The starting design is an antibody Fv set against the IGFBP N-terminal domain of rat serine protease HTR4.

Target: VSLPCPDACDPTRCPPLPSCSAGSALVPDRCGCCQVCAAVEGQECGGARGRPCVPGLRCGAPFSREPSGRAWLGTCGCA

Starting design: VH: EVQLQQSGAELVKPGASVKLSCTASGFLIWAKNIHWVKQRPEKGLEWIGRIIPVWDTAKYDPKFQDKATITADTSSNTAYLQLSSLTSEDTAVYYCAGQRYLRLAYWGQGTTLTVSS VL: DIQMTQSPASLSASVGETVTITCRASGNIGKLLAWYQQKQGKSPQLLVYNANKLADGVPSRFSGSGSGTQYSLKINSLQPEDFGSYYCQHYKTLPYTFGGGTKLEIK

Here is the predicted structure of the unmutated complex.
């Protein structure tokens, strides 16, 4: 279950911008405030902030629990 | 070279619907937020809403909630604005704009919509 | 929803003058405010973001300032290409509303 988005964006509270894997790009998080790298094949997706897969991949099994305990992580793969 | 190319002018009758397009080149819309902005003749800018294509989620100003539908097709690199139940108040120029971080850094050329009997 | 009150609605000035345009937000927007320029018949163009940061390629005669609910755009030593309309926009919370605009005309 996704967490609700904050009422207001505070860009100063966004995590530092990461370097993205080849074939990926920085994309908005689920709330549209911060940036995350889209996940490529084999990488973790989902989680509390929501990390999408690059186009053409789905976020699926195997699943694990995010370290915070707040949400599920999946793995990007072919549909 | 980053561009947003909008569809051509539309002349439509009241009560109809229209779907305006905004095609990106030089970047992929799936990784960006796309906004739509209305400007009536001799009026200011009004924010309609935006879509986050990677999440396929759109949000709207409440004034446009029942008027506008924003969609995106990442395979054609195109965002759309559909306007329903058209009236003369919908006569305006409509801009699409691409977000960089939180501000509107890239603007299309605008599409003129005329709603006339 | 946060409303933006922009003033003045219109302004006449001569080349070489300095002008100031203001926007007031109905709630604290934490410097999440942009200024746009729209020349006659053209699309808007970004001038300033985050209240006081100039966009790439914008001349230094433009400057933005403000915090909380009060924000200003200052144009020093006006040039002929500066005439047109100016809009502020906040992006603190949805909806991301614009100010009513300021039409800057040559005197």
């Amino acid at each position: 279950v996704s967490l609700p988005c904050p009422d207001a964006c505070d860009p100063t509270r966004c995590p530092p911008l990461p370097s993205c894997s080849a074939g990926s790009a920085l994309v908005p998080d689920r709330c549209g405030c911060c940036q995350v790298c889209a996940a490529v094949e084999g990488q973790e997706c989902g989680g509390a902030r929501g990390r999408p897969c690059v186009p053409g991949l789905r976020c699926g099994a195997p699943f694990s629990r995010e370290p915070s305990g707040r949400a599920w992580l999946g793995t990007c793969g072919c549909a | 070279e980053v561009q947003l190319q909008q569809s051509g002018a539309e002349l439509v009758k009241p009560g109809a619907s229209v779907k305006l397009s905004c095609t990106a080149s030089g970047f992929l819309i799936w990784a960006k937020n796309i906004h739509w902005v209305k400007q009536r003749p001799e009026k200011g800018l009004e924010w309609i809403g935006r879509i986050i294509p990677v999440w396929d989620t759109a949000k709207y100003d409440p004034k446009f909630q029942d008027k506008a539908t924003i969609t995106a097709d990442t395979s054609s690199n195109t965002a759309y604005l559909q306007l329903s139940s058209l009236t003369s108040e919908d006569t305006a120029v409509y801009y699409c704009a691409g977000q960089r971080y939180l501000r509107l850094a890239y603007w299309g050329q605008g599409t003129t919509l005329t709603v006339s009997s | 929803d946060i409303q933006m009150t922009q003033s003045p609605a219109s302004l006449s000035a001569s080349v070489g003058e300095t002008v100031t345009i203001t926007c007031r937000a109905s709630g604290n927007i934490g410097k999440l405010l942009a200024w746009y320029q729209q020349k006659q018949g053209k699309s808007p163009q970004l001038l300033v973001y985050n209240a006081n940061k100039l966009a790439d390629g914008v001349p230094s005669r433009f400057s933005g300032s403000g915090s909380g609910t009060q924000y200003s755009l200052k144009i020093n030593s006006l040039q002929p290409e500066d005439f047109g309309s100016y809009y502020c926009q906040h992006y603190k919370t949805l909806p991301y509303t614009f100010g009513g605009g300021t039409k800057l005309e040559i005197k």

Numbering is sequential along each chain; binder residues carry VH or VL, and the rest are the target's. VH Trp30, Asn33, Ile52, Val54 and Trp55 cover Val27 through Arg30 and the loop around Pro52. VH Leu102 and VL Leu32, Lys92 and Thr93 meet a second patch, at Ala8, Cys9 and Pro11. Every structure and binding outcome here is a prediction from a modeled interface, not a measurement. Each design edits the template, the best design so far.

Problem: With asparagine in place of VH Arg50, leucine in place of VH Ile52 and asparagine in place of VL Thr93, is predicted binding worse?

Solution: Yes, far worse. The old residues graze Cys31 and rest on Pro28 and Ala8, respectively. The new design has no reliable pose, so contacts cannot identify a culprit.

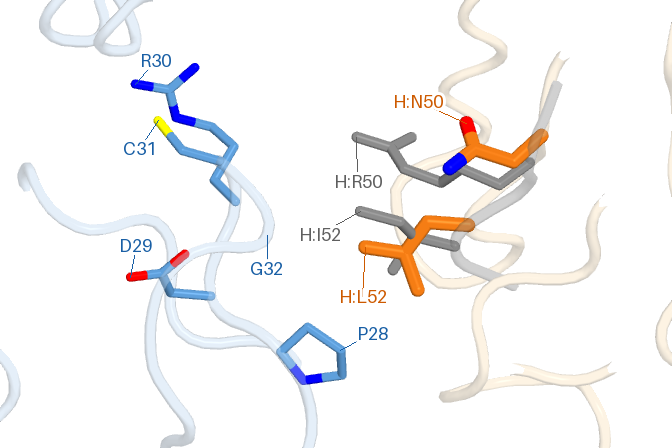
Leucine at VH 52 and asparagine at VH 50 near Pro28 through Gly32, with old side chains gray, new ones orange and target residues blue. Only one of the repeated predictions is pictured each time, with dashes for its possible hydrogen bonds; only those that persist from model to model count as bonds in the text.

Problem: Up, down or flat: where does predicted binding go with aspartate in place of VH Asn33, phenylalanine in place of VH Trp55, tyrosine in place of VH Leu102 and valine in place of VL Thr93?

Solution: Down, with no dependable pose. VH Trp55 hydrogen-bonds to the backbone of Pro28 and Asp29 and lies against Arg30 and Gly50 through Pro52. Phenylalanine has no donor for such bonds, a plausible cost among these edits.

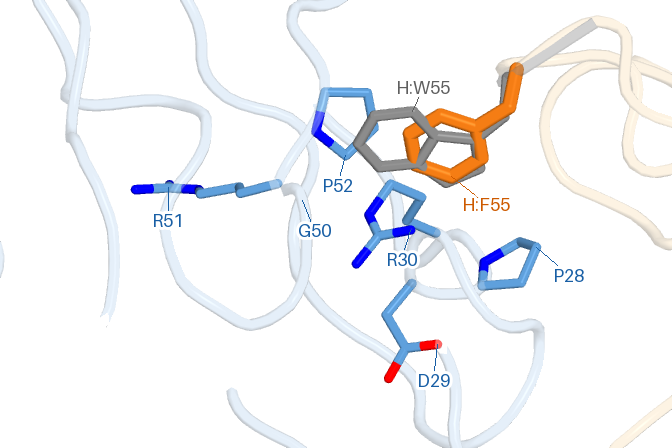
Phenylalanine at VH 55, with Pro28 through Arg30 and Gly50 through Pro52.

Problem: Are tyrosine in place of VH Asn33, leucine in place of VH Trp55, glycine in place of VH Tyr101 and threonine in place of VH Leu102 predicted to strengthen or weaken binding?

Solution: To weaken it greatly, again leaving the pose uncertain. Leucine lacks both the broad ring and the donor of VH Trp55, though changes facing Pro28 and Pro11 may also matter.

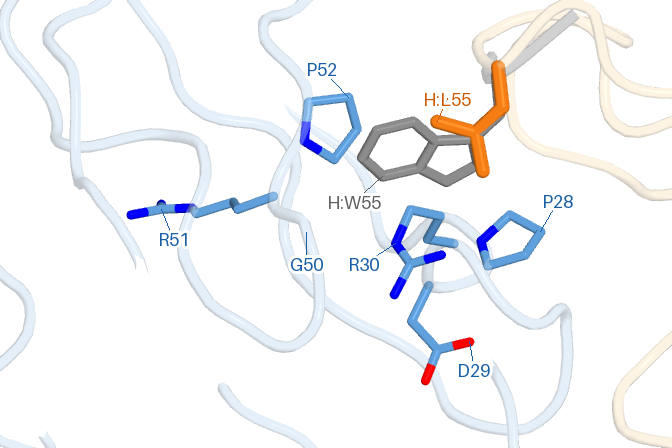
Leucine at VH 55, laid onto the earlier pose, with Pro28 through Arg30 and Gly50 through Pro52.

Problem: Do glutamate in place of VH Ala31, leucine in place of VH Ile52 and isoleucine in place of VH Val54 make a stronger or weaker predicted binder?

Solution: A stronger one, and the new template. VH Glu31 reaches Ala25, VH Leu52 adds Gly32 to its Pro28 contact, and VH Ile54 extends from Val27 and Pro52 to Pro28 and Pro55. Fuller nonpolar packing probably helps, although VH Trp30 leaves Ala38.

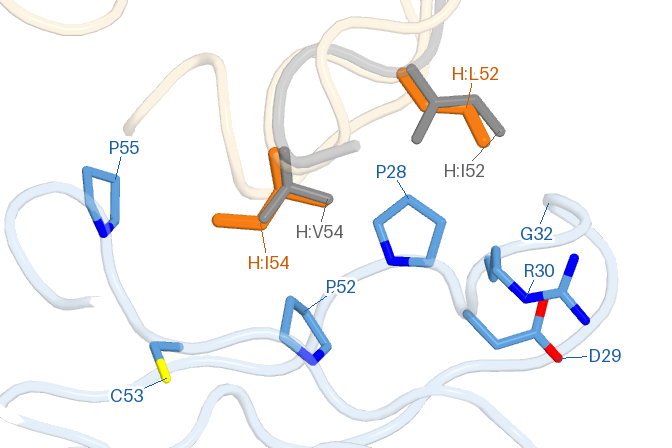
Isoleucine at VH 54 and leucine at VH 52, with Pro28, Gly32, Pro52 and Pro55.

Problem: What is the verdict on isoleucine in place of VH Glu31, tyrosine in place of VH Lys32, glycine in place of VH Tyr101 and arginine in place of VL Lys92?

Solution: Favorable: predicted binding improves, and all four edits enter the template. VH 31 trades Ala25 for hydrophobic Val27, while VL Arg92 keeps Ala8 and makes a backbone hydrogen bond with Cys9. The other two positions have little target contact before or after. No edit can claim the gain alone.

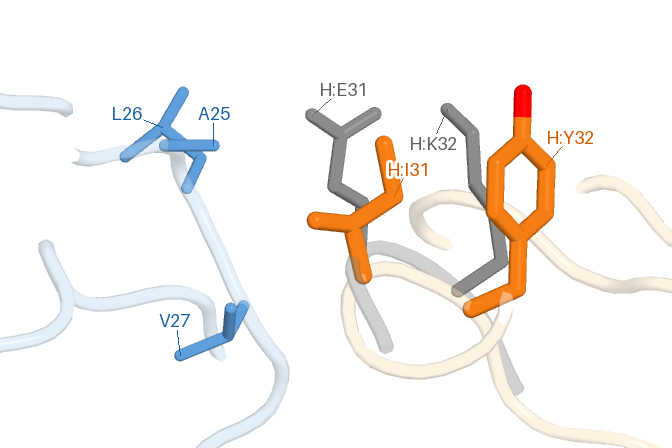
Isoleucine at VH 31 and tyrosine at VH 32, with Ala25, Leu26 and Val27.

Problem: With isoleucine in place of VH Asn33, is predicted binding worse?

Solution: No, better, and this becomes the template. Isoleucine keeps Pro28 and adds Gly32, although VH Ile54 slips off Pro28. This lone edit earns the credit, probably because a proline ring and an exposed glycine suit a hydrocarbon neighbor better than an amide.

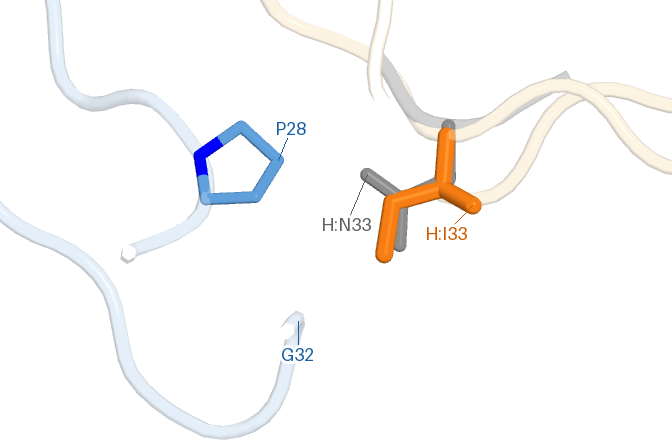
Isoleucine at VH 33, with Pro28 and Gly32.

Problem: Up, down or flat for lysine in place of VH Ile31, histidine in place of VH Arg100 and tryptophan in place of VH Arg103?

Solution: Flat, by prediction, so the template stays. VH Lys31 settles on Ala25, which isoleucine only brushes in the current template. VH 100 loses its hydrogen bond to the Leu26 backbone, and VH 103 has no steady contact either way. That bond seems dispensable, or its loss is offset.

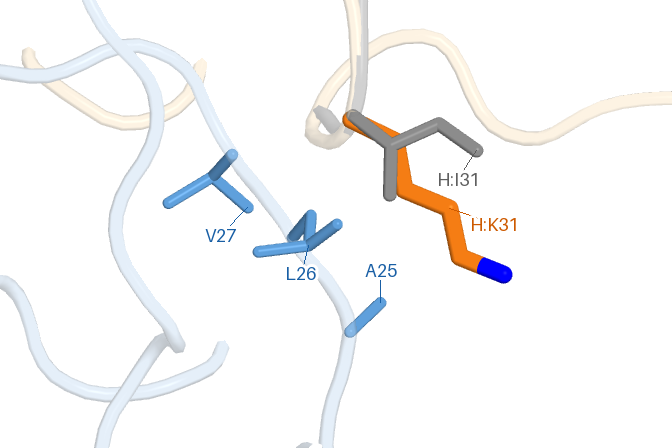
Lysine at VH 31, with Ala25, Leu26 and Val27.

Problem: Are glutamate in place of VH Leu52, glycine in place of VH Arg100 and alanine in place of VL Leu94 predicted to strengthen or weaken binding?

Solution: To weaken it sharply. VH Glu52 touches Pro28 and hydrogen-bonds to the Gly32 backbone that leucine rests against, but burying a charge may cost more than that repays. Glycine drops the Leu26 bond and may loosen its loop; VL 94 stays clear of the target.

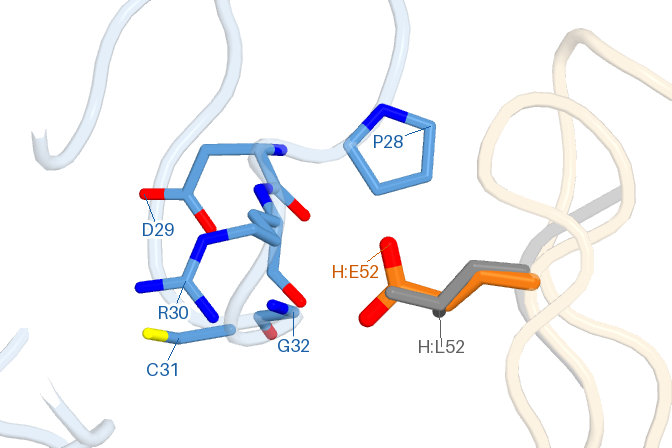
Glutamate at VH 52, with Pro28 through Gly32.

Problem: Do valine in place of VH Ile33, tyrosine in place of VH Arg100 and methionine in place of VL Leu32 make a stronger or weaker predicted binder?

Solution: Neither, and the template stands. Valine keeps Pro28 but not Gly32, tyrosine gives up the Leu26 bond, and methionine still covers Pro11. Retaining nonpolar contact with both prolines may be enough.

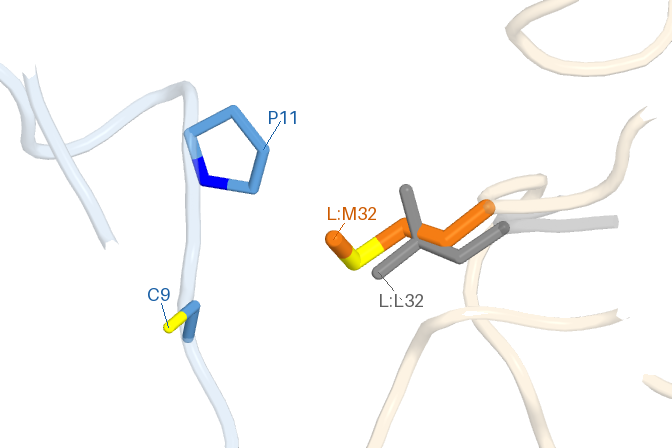
Methionine at VL 32, with Cys9 and Pro11.

Problem: What is the verdict on phenylalanine in place of VH Tyr32, arginine in place of VH Ile54, threonine in place of VL Arg92 and proline in place of VL Leu94?

Solution: Unfavorable, with much weaker predicted binding. VH Arg54 keeps Pro52 but loses Val27 and Pro55, and neighboring VH Trp55 loses its Pro28 bond. VL Thr92 only skims Ala8 and Cys9; the other edits make little contact. Both patches appear to suffer.

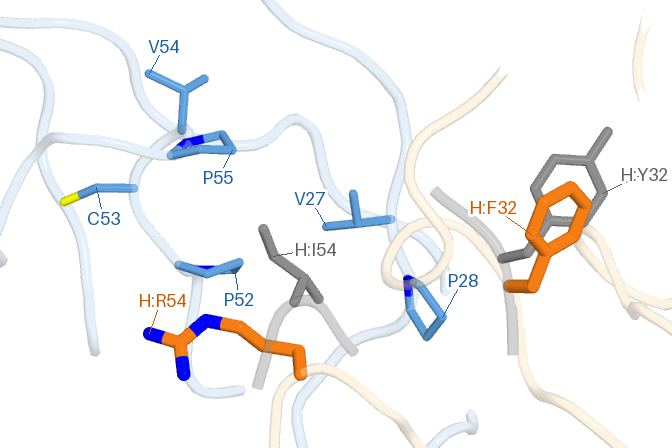
Arginine at VH 54 and phenylalanine at VH 32, with Val27, Pro28, Pro52 and Pro55.

Problem: With tryptophan in place of VH Leu52, methionine in place of VH Leu102 and isoleucine in place of VL Leu32, is predicted binding worse?

Solution: Yes, much worse. Tryptophan spreads from Gly32 onto Pro28 and Cys31, but VH Ile33 loses Gly32 and VL Arg92 its Cys9 bond. The other two edits preserve contact with Pro11. The large ring may crowd its neighbors.

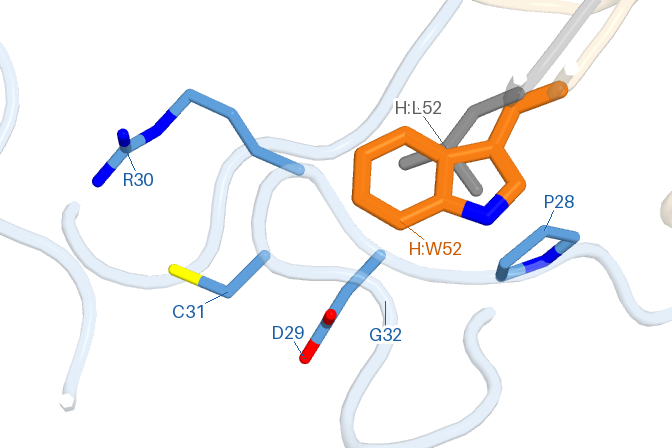
Tryptophan at VH 52, with Pro28 through Gly32.

Problem: Up, down or flat for threonine in place of VH Ile31, aspartate in place of VH Ile54, methionine in place of VH Leu102 and tyrosine in place of VL Arg92?

Solution: Far down, by prediction. VH Asp54 loses Val27 and sets a charge against Pro52 and Pro55, likely a poor match. VL Tyr92 keeps Ala8 without the Cys9 bond, while contacts at VH 31 and 102 are unchanged.

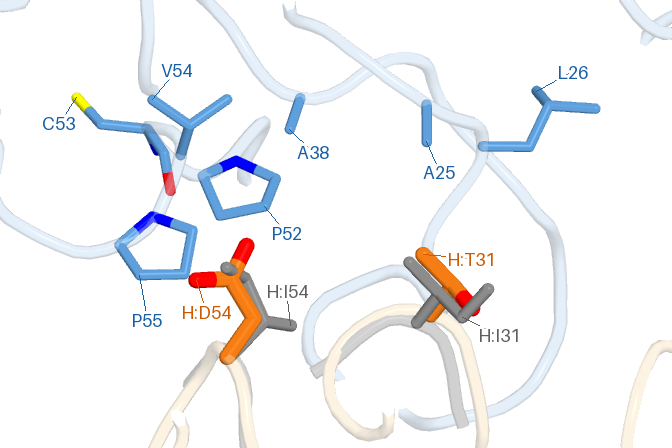
Aspartate at VH 54 and threonine at VH 31, with Ala25, Leu26, Pro52 and Pro55.

Problem: Are leucine in place of VH Ile31, phenylalanine in place of VH Leu52, methionine in place of VL Thr93 and phenylalanine in place of VL Leu94 predicted to strengthen or weaken binding?

Solution: To weaken it considerably. VH Phe52 adds Cys31, yet VH Ile33 again loses Gly32 and VL Arg92 its Cys9 bond. The other edited positions keep their contacts, or lack of them. The echo of tryptophan suggests that rings fit poorly at VH 52.

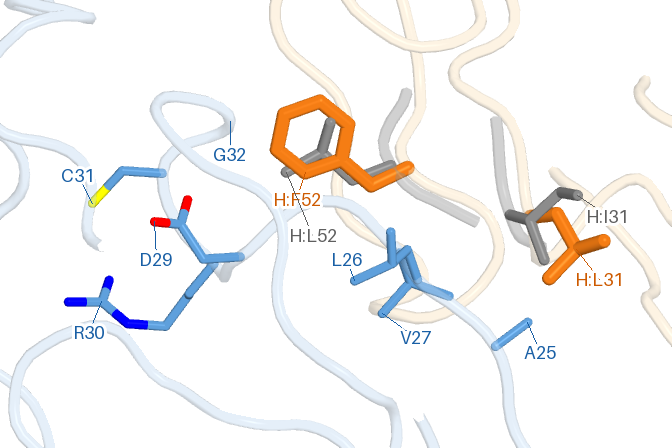
Phenylalanine at VH 52 and leucine at VH 31, with Ala25 through Val27 and Asp29 through Gly32.

Problem: Does asparagine in place of VH Ile31 make a stronger or weaker predicted binder?

Solution: A weaker one. Asparagine rests on Ala25, whereas isoleucine lightly touches Ala25 through Pro28. The contacts do not explain the loss, and polarity alone is doubtful, since lysine here appears in a neutral design.

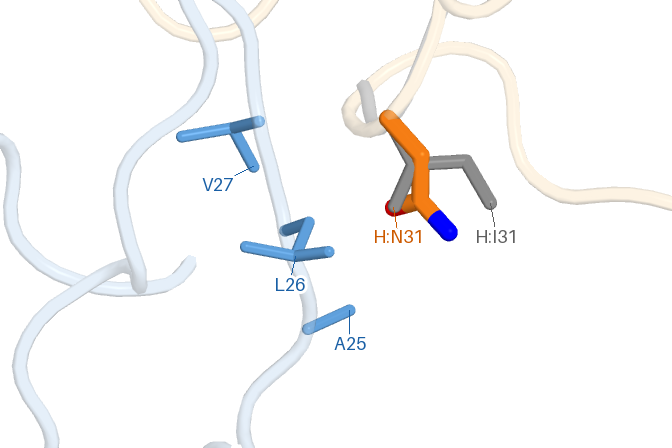
Asparagine at VH 31, with Ala25, Leu26 and Val27.

Problem: What is the verdict on serine in place of VL Thr93?

Solution: Neutral: predicted binding is about the same, and the template stays. Both residues sit against Ala8, so threonine's extra methyl seems unnecessary.

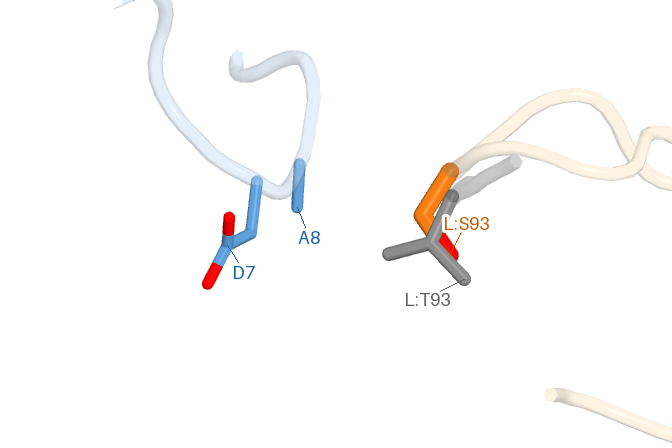
Serine at VL 93, with Asp7 and Ala8.

The best design overall is the template that introduces VH Ile33, also carrying VH Ile31, Tyr32, Leu52, Ile54 and Gly101 and VL Arg92. It has a confident modeled interface and is predicted to bind far better than the start.

Final design: VH: EVQLQQSGAELVKPGASVKLSCTASGFLIWIYIIHWVKQRPEKGLEWIGRILPIWDTAKYDPKFQDKATITADTSSNTAYLQLSSLTSEDTAVYYCAGQRGLRLAYWGQGTTLTVSS VL: DIQMTQSPASLSASVGETVTITCRASGNIGKLLAWYQQKQGKSPQLLVYNANKLADGVPSRFSGSGSGTQYSLKINSLQPEDFGSYYCQHYRTLPYTFGGGTKLEIK

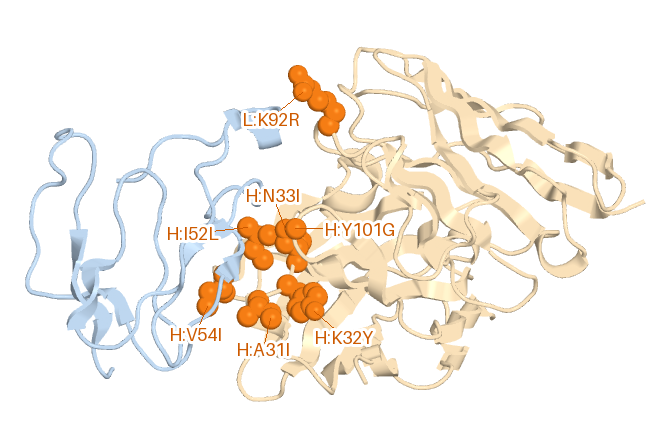
The final complex, with the target pale blue, the binder pale orange and side chains that differ from the start as orange spheres.

The predictions favor aliphatic side chains over the target's prolines and their neighbors: isoleucine, or perhaps valine, at VH 33 on Pro28, leucine at VH 52 on Gly32, and isoleucine at VH 54 on Val27, Pro52 and Pro55. Around these, the best design keeps VH Trp30 on Val27 and Pro55, and VH Trp55 bonded to the Pro28 and Asp29 backbone. At the second patch, VH Leu102 and VL Leu32 cover Pro11, VL Arg92 holds Ala8 and Cys9, and threonine or serine serves at VL 93.

The predictions disfavor asparagine at VH 31 and 33. On the less direct evidence of combined edits, they also argue against charge at VH 52 or 54, aromatic rings at VH 52, and replacing VH Trp55.